# Designing a minibinder against a DUF4019 domain-containing protein from Sphingomonas

## Target and site

The target was a DUF4019 domain-containing protein from Sphingomonas; the stretch used may be one domain of it. "DUF" marks a domain of unknown function.

Target sequence: MFSNLIVAVSALVVADPSNVAVEAAAGEWVALVDQQKWADSWSEAGALFRSQITSVQWAAAVQPVRTPLGVVHSRKLQKVTPTKSLPGAPDGDYRIVEFRTAFANKADAFETVILAREASGWAVNGYFVR

The binder was a 70-residue minibinder.

Starting sequence of the binder: SARARLLELLRNPRVRGLFRVLGIGMLIDYLTRKAEGEDPEEVEREPEEAMERFIRFAERVLREDAAAAQ

The site combined target helices, strands and a loop. Phe49, Ile53, Trp58 and Ala61 formed a mostly greasy patch, bordered by the polar Gln52 and Gln57. The loop from Leu86 to Ala89 lay beside Ile114, and Phe128 and Arg130 sat on a strand. The binder met this surface with its second and third helices. At the outset, Val21 and Leu22 of the binder faced the greasy patch, Arg14 and Arg20 reached the glutamines, and Asp29 and Glu46 paired with Arg130. Every structure and every outcome described here was computed; nothing has been tested at the bench.

## The second helix, from Arg14 to Asp29

Step 1 combined Arg14Phe and Asp29Ser in the binder. The pair came out behind the parent sequence in the prediction, which stayed unchanged. Arg14 had hydrogen-bonded to Gln57 and to the backbone of Gln52 on the target; Phe14 only grazed Gln57. Asp29 had formed a salt bridge with target Arg130, which Ser29 replaced with a hydrogen bond while still touching Phe128. Lost polar and charged pairing may explain the drop, though the two changes cannot be separated.

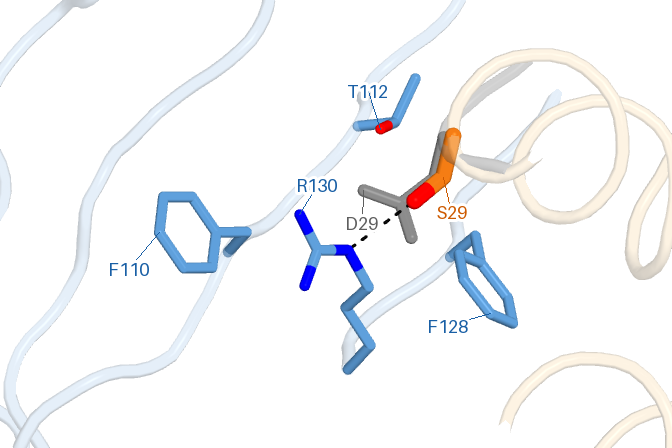
Asp29Ser in the binder, with the old side chain in gray, the new one in orange and target residues Phe110, Thr112, Phe128 and Arg130 in blue. Only one of the repeated predictions is pictured each time, with dashes for its possible hydrogen bonds; a bond that most other predictions lack is treated as absent in the text.

Step 2 made a single change, Asp29Asn. It scored level with the parent sequence and was not carried forward. The salt bridge to target Arg130 gave way to a hydrogen bond, and contact with Phe128 was lost, but Asn29 still lay against Arg130. A polar partner without a charge was probably enough to hold the prediction steady here.

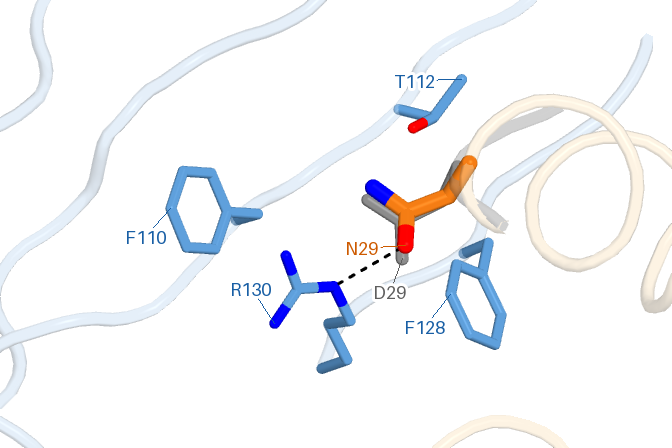
Asp29Asn in the binder, with target residues Phe110, Thr112, Phe128 and Arg130.

Step 3 joined Gly25Lys in the second helix to Arg53Ser in the third. The predicted effect was strongly negative, and the parent sequence was kept. Gly25 had sat lightly against target residues Thr112, Ile114 and Phe128, while Arg53 had rested on Val65. The variant's placement on the target was too uncertain for its new contacts to be read. A long, charged lysine may simply be too large for the spot glycine occupied, but the serine change could also have contributed.

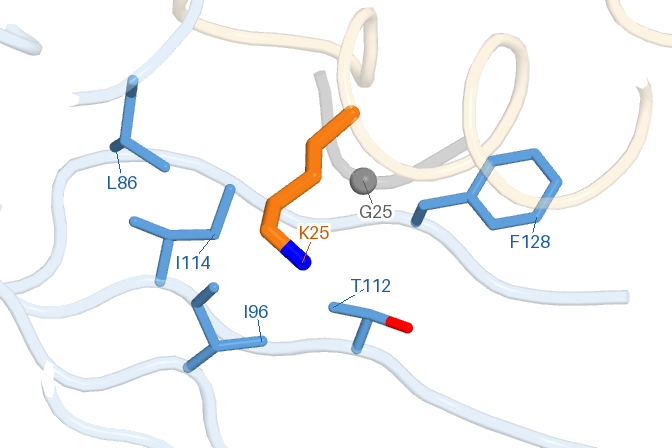
Gly25Lys in the binder, with the variant laid onto the earlier design's pose and target residues Leu86, Ile96, Thr112, Ile114 and Phe128 drawn.

## The greasy patch around Ile53 and Trp58

Step 4 changed two neighbors, Val21Tyr and Leu22Met. Together they scored far below the parent sequence and were dropped. Val21 had nestled against target Phe49, Ile53 and Trp58 and paired backbone to backbone with Tyr127. Tyr21 turned to Leu48, Phe49, Gln52 and Asn125, and the backbone pairing disappeared. Met22 kept Ile53 and Trp58 and added Phe49, but left Ala61. The bulk of tyrosine may have disturbed the fit: hydrogen bonds from Arg14 to Gln57 and from Arg20 to Gln52 were also lost, despite a new salt bridge between binder Glu36 and target Lys79.

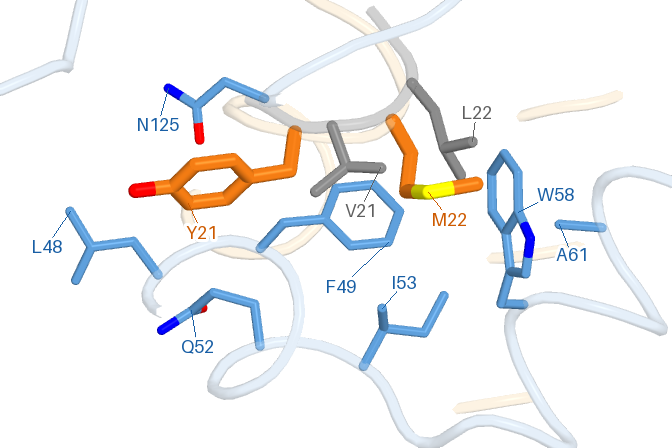
Val21Tyr and Leu22Met in the binder, with target residues Leu48, Phe49, Gln52, Ile53, Trp58, Ala61 and Asn125.

Step 5 paired Leu22Ala with Glu38Asn, a change in a binder loop. The combination was predicted to be strongly harmful, so the parent sequence stood. Leu22 had covered target Ile53, Trp58 and Ala61; Ala22 made only slight contact with Tyr127. Position 38 had merely brushed Arg130 before and had no steady contact afterward. The small alanine probably left the greasy patch underfilled, although the pairing prevents a firm assignment.

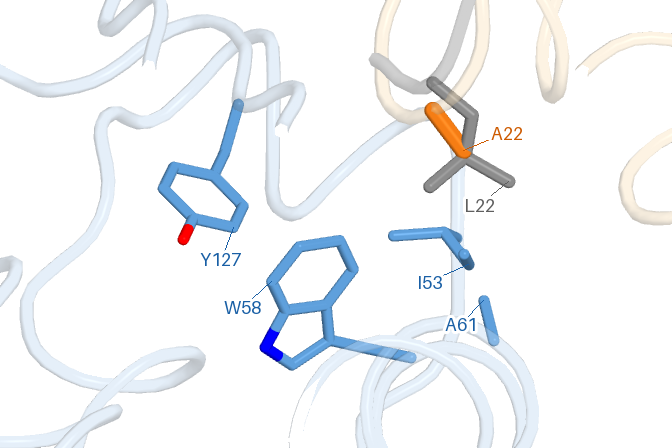
Leu22Ala in the binder, with target residues Ile53, Trp58, Ala61 and Tyr127.

Step 6 tried Gly17His along with Leu22Met. This pair, too, fell far behind in the prediction and was not kept. His17 gained a fuller contact with target Gln52, which Gly17 had only skimmed. Met22 held on to Trp58 and Ala61 but lost Ile53, and contacts from Arg53 to Val65 and from Phe57 to Ala60 vanished in the third helix. Reduced greasy contact is a possible cause, with the share of each change unresolved.

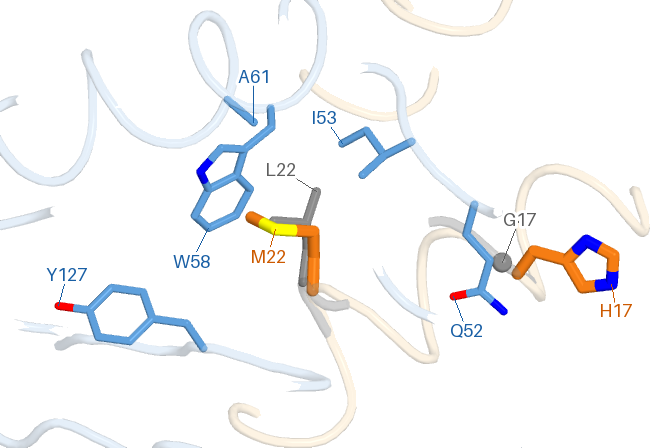
Gly17His and Leu22Met in the binder, with target residues Gln52, Ile53, Trp58, Ala61 and Tyr127.

## The loop from Leu86 to Ala89

Step 7 brought Arg20Gln and Ile24Leu together. The pair came out ahead in the prediction, and both changes entered the parent sequence. Arg20 had hydrogen-bonded to Gln52 and the backbone of Gly88 on the target, while also lying against Gln52, Gly88 and Ala89. Gln20 kept its contact with Gln52 and hydrogen-bonded to the backbone of Pro87 instead. Leu24 touched the same Leu86, Pro87 and Ile114 as Ile24 had, and nearby Ile28 gained contact with Ile114. An uncharged polar side chain may suit this edge well, but the gain belongs to the pair.

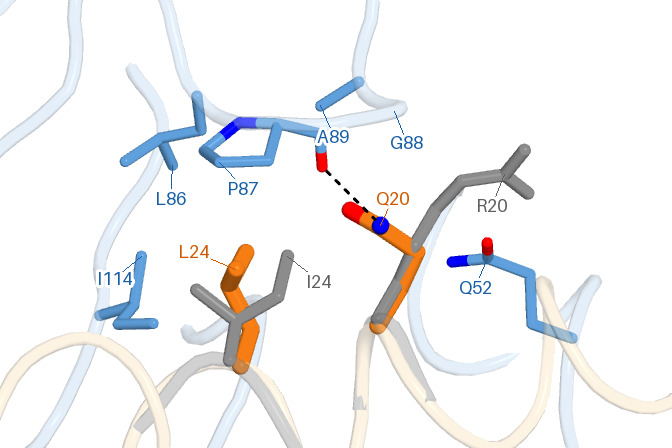
Arg20Gln and Ile24Leu in the binder, with target residues Gln52, Leu86, Pro87, Gly88, Ala89 and Ile114.

## The third helix and Arg130

Step 8 shortened one acidic side chain, Glu46Asp. It scored above the parent sequence and was carried forward. Glu46 had formed a salt bridge with target Arg130, whereas Asp46 made no steady contact with the target. The listed contacts therefore do not explain the improvement.

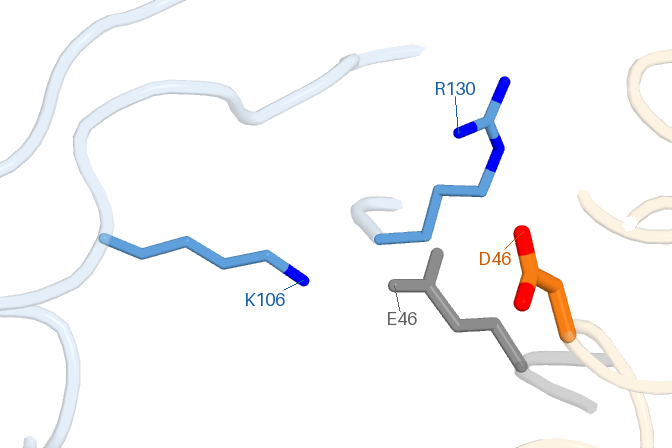
Glu46Asp in the binder, with target residues Lys106 and Arg130.

Step 9 made two changes in the third helix, Pro47Ala and Asp65Glu. They were predicted to be helpful together, and both joined the parent sequence. Position 47 had no steady target contact before or after. Asp65 had none either, but Glu65 formed a hydrogen bond with target Gln57. The longer acidic side chain may have helped by reaching that polar partner, though the contribution of Pro47Ala remains unknown.

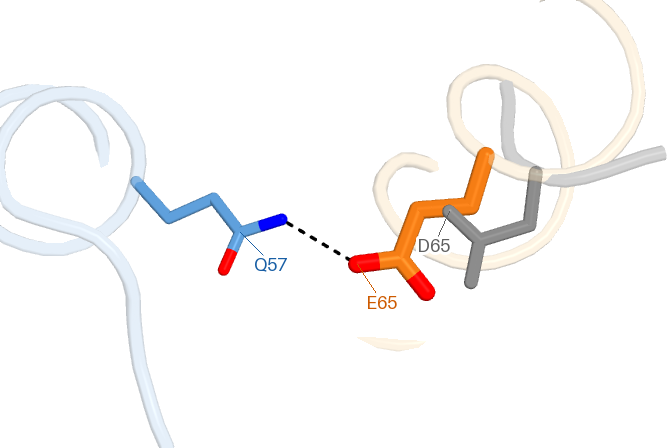
Asp65Glu in the binder, with target residue Gln57.

Step 10 returned to position 29 with Asp29Leu and altered the new glutamate with Glu65Val. The prediction placed this pair behind the parent sequence, which was retained. Leu29 rested on target Phe110 and Arg130 but could not replace the salt bridge of Asp29. Binder Asp46 did pair with Arg130 in this variant. Val65 lost the hydrogen bond to Gln57, and Arg14 lost its bonds to Gln52 and Gln57. Replacing two acidic side chains with greasy ones plausibly cost polar pairing, but neither can be blamed alone.

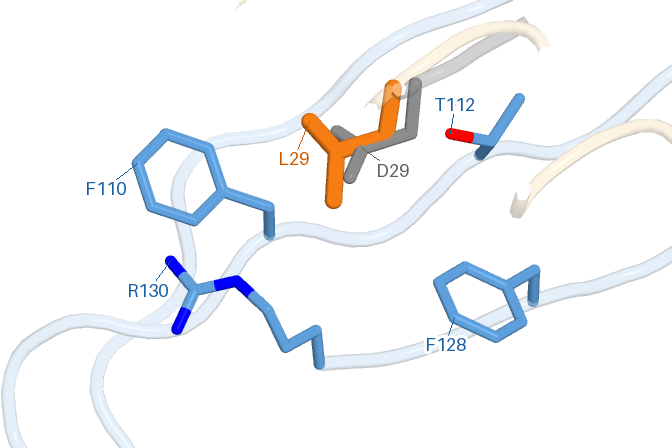
Asp29Leu in the binder, with target residues Phe110, Thr112, Phe128 and Arg130.

## The second helix revisited

Step 11 placed a large aromatic at the loop edge with Gln20Trp. The result was level with the parent sequence, so glutamine stayed. Gln20 had touched target Gln52 and Ala89 and hydrogen-bonded to the backbone of Pro87. Trp20 gave up that bond and lay against Leu48, Ala89 and Pro90. The new greasy contacts may have offset the lost polar ones.

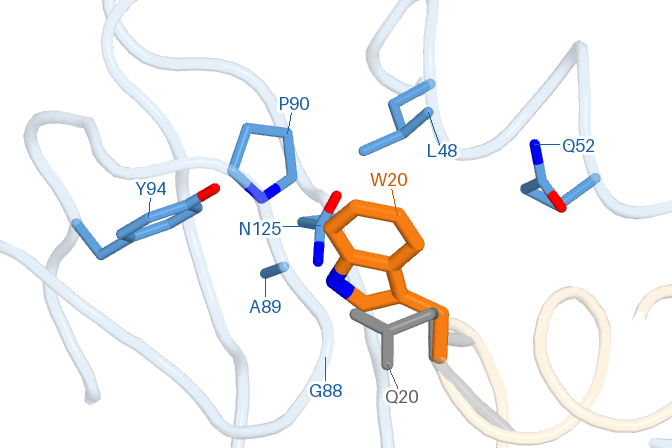
Gln20Trp in the binder, with target residues Leu48, Gln52, Gly88, Ala89, Pro90, Tyr94 and Asn125.

Step 12 put phenylalanine at two positions, Leu22Phe and Leu24Phe. The double change scored below the parent sequence and was set aside. Phe22 kept all of leucine's contacts with target Ile53, Trp58 and Ala61, and Phe24 added Ala89 to Leu86, Pro87 and Ile114. Nearby, Gln20 exchanged its bond to the Pro87 backbone for one to Gly88 and left Gln52, while Ile28 lost Ile114. The larger rings may have strained the surrounding fit, since direct contact was not what went missing.

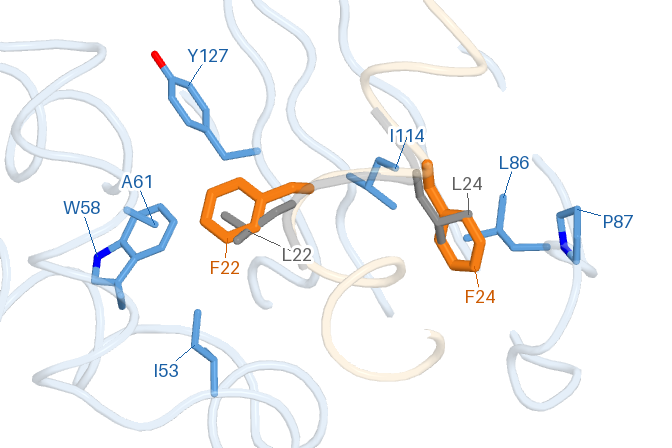
Leu22Phe and Leu24Phe in the binder, with target residues Ile53, Trp58, Ala61, Leu86, Pro87, Ile114 and Tyr127.

Step 13 tested Leu18Met by itself. It was predicted to be harmless, but offered no gain and was not adopted. Leu18 had rested on target Ile53; Met18 left it and only grazed Gln52. Losing this one greasy contact apparently mattered little to the prediction.

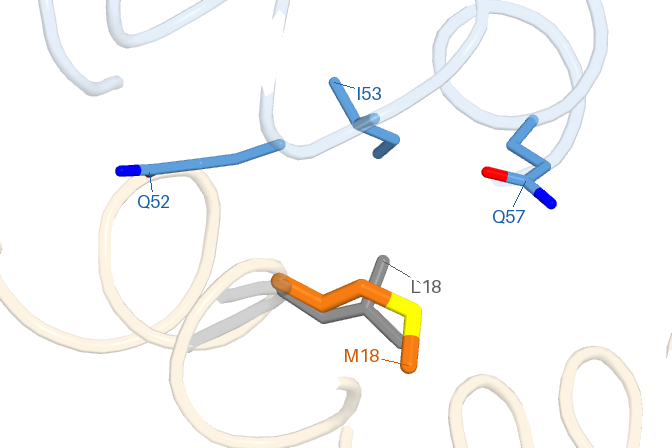
Leu18Met in the binder, with target residues Gln52, Ile53 and Gln57.

Step 14 joined Asp29Tyr to Phe57Leu in the third helix. The predicted effect was negative, and the parent sequence remained in place. Tyr29 kept a hydrogen bond to target Arg130 but not the salt bridge. Phe57 had spanned Ile53, Gln57, Ala60 and Ala61, whereas Leu57 touched only Ala61 and Val65. Arg14 also lost its bonds to Gln52 and Gln57. The smaller side chain at 57 may have covered less of the patch, but the two changes were not separated.

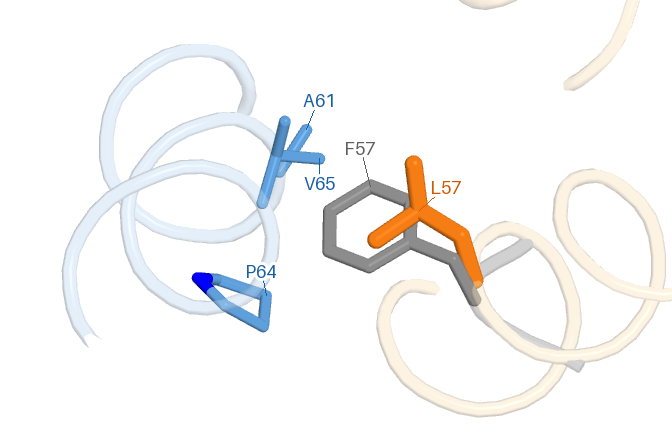
Phe57Leu in the binder, with the old binder laid onto the new pose and target residues Ala61, Pro64 and Val65 drawn.

Step 15 combined Gln20Tyr with Leu24Ser. The outcome matched the parent sequence closely, and neither change was carried forward. Tyr20 lay against target Leu48, Ala89 and Asn125 and hydrogen-bonded to Asn125. Ser24 retained only a faint contact with Ile114, in place of leucine's hold on Leu86, Pro87 and Ile114. Tyrosine's new contacts may have balanced what the small, polar serine gave up.

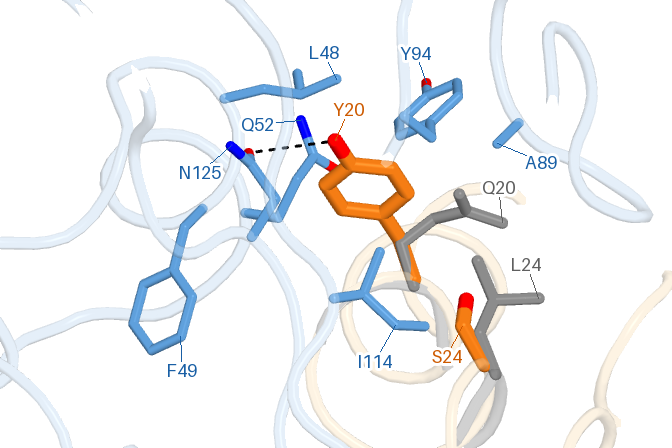
Gln20Tyr and Leu24Ser in the binder, with target residues Leu48, Phe49, Gln52, Ala89, Tyr94, Ile114 and Asn125.

Step 16 made the single change Leu24Met. It neither helped nor hurt in the prediction, and leucine was kept. Met24 touched the same three target residues, Leu86, Pro87 and Ile114. The two side chains are similar in size and greasiness, which fits the even result.

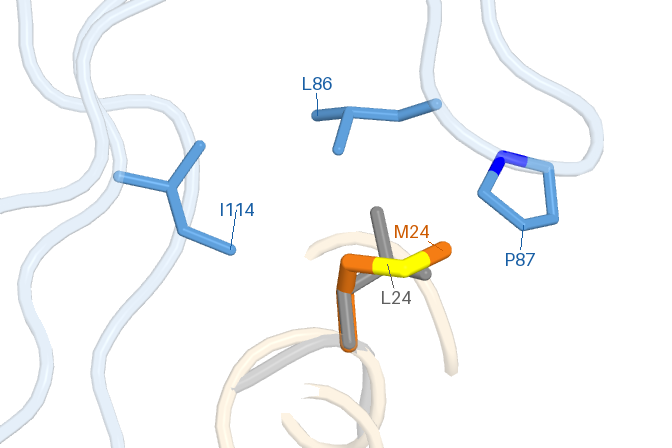
Leu24Met in the binder, with target residues Leu86, Pro87 and Ile114.

## The resulting design

The best design overall was the parent sequence as it stood after step 9, carrying Arg20Gln, Ile24Leu, Glu46Asp, Pro47Ala and Asp65Glu. It was predicted to be far better than the starting design, with a confidently modelled interface.

Final sequence of the binder: SARARLLELLRNPRVRGLFQVLGLGMLIDYLTRKAEGEDPEEVERDAEEAMERFIRFAERVLREEAAAAQ

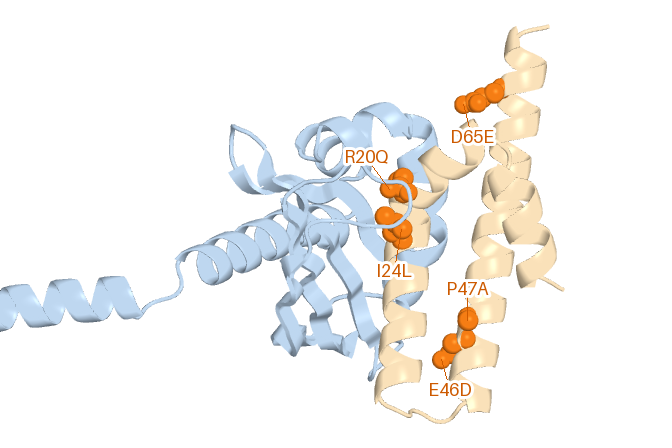
The whole final complex, with the target in pale blue, the binder in pale orange and the side chains that differ from the start as orange spheres.

## What this target wants from a binder

The predictions favor a greasy center on the second helix. Val21 and Leu22 cover target Phe49, Ile53, Trp58 and Ala61, and Phe57 supports them from the third helix. Leucine looks best at 22: every variant with alanine, methionine or phenylalanine there fell behind, though always alongside another change. Tyrosine at 21 and leucine at 57 are also doubtful choices, with the same caveat.

Around that center, polar side chains suit the glutamines. Arg14 reaches Gln52 and Gln57, and Glu65 adds a bond to Gln57. At 29, aspartate pairs with Arg130 and asparagine is an equal substitute; serine, leucine and tyrosine appeared only in pairs that lost ground. An acidic residue at 46 need not touch Arg130, since the shorter aspartate was favored without doing so.

The loop edge is more forgiving. Position 20 accepts glutamine, tryptophan or, with serine at 24, tyrosine. Position 24 takes leucine or methionine equally well, while phenylalanine was tried only in a losing pair. Position 18 tolerates methionine. Gly25 is best left small, because lysine there, combined with the loss of Arg53, left no dependable placement on the target.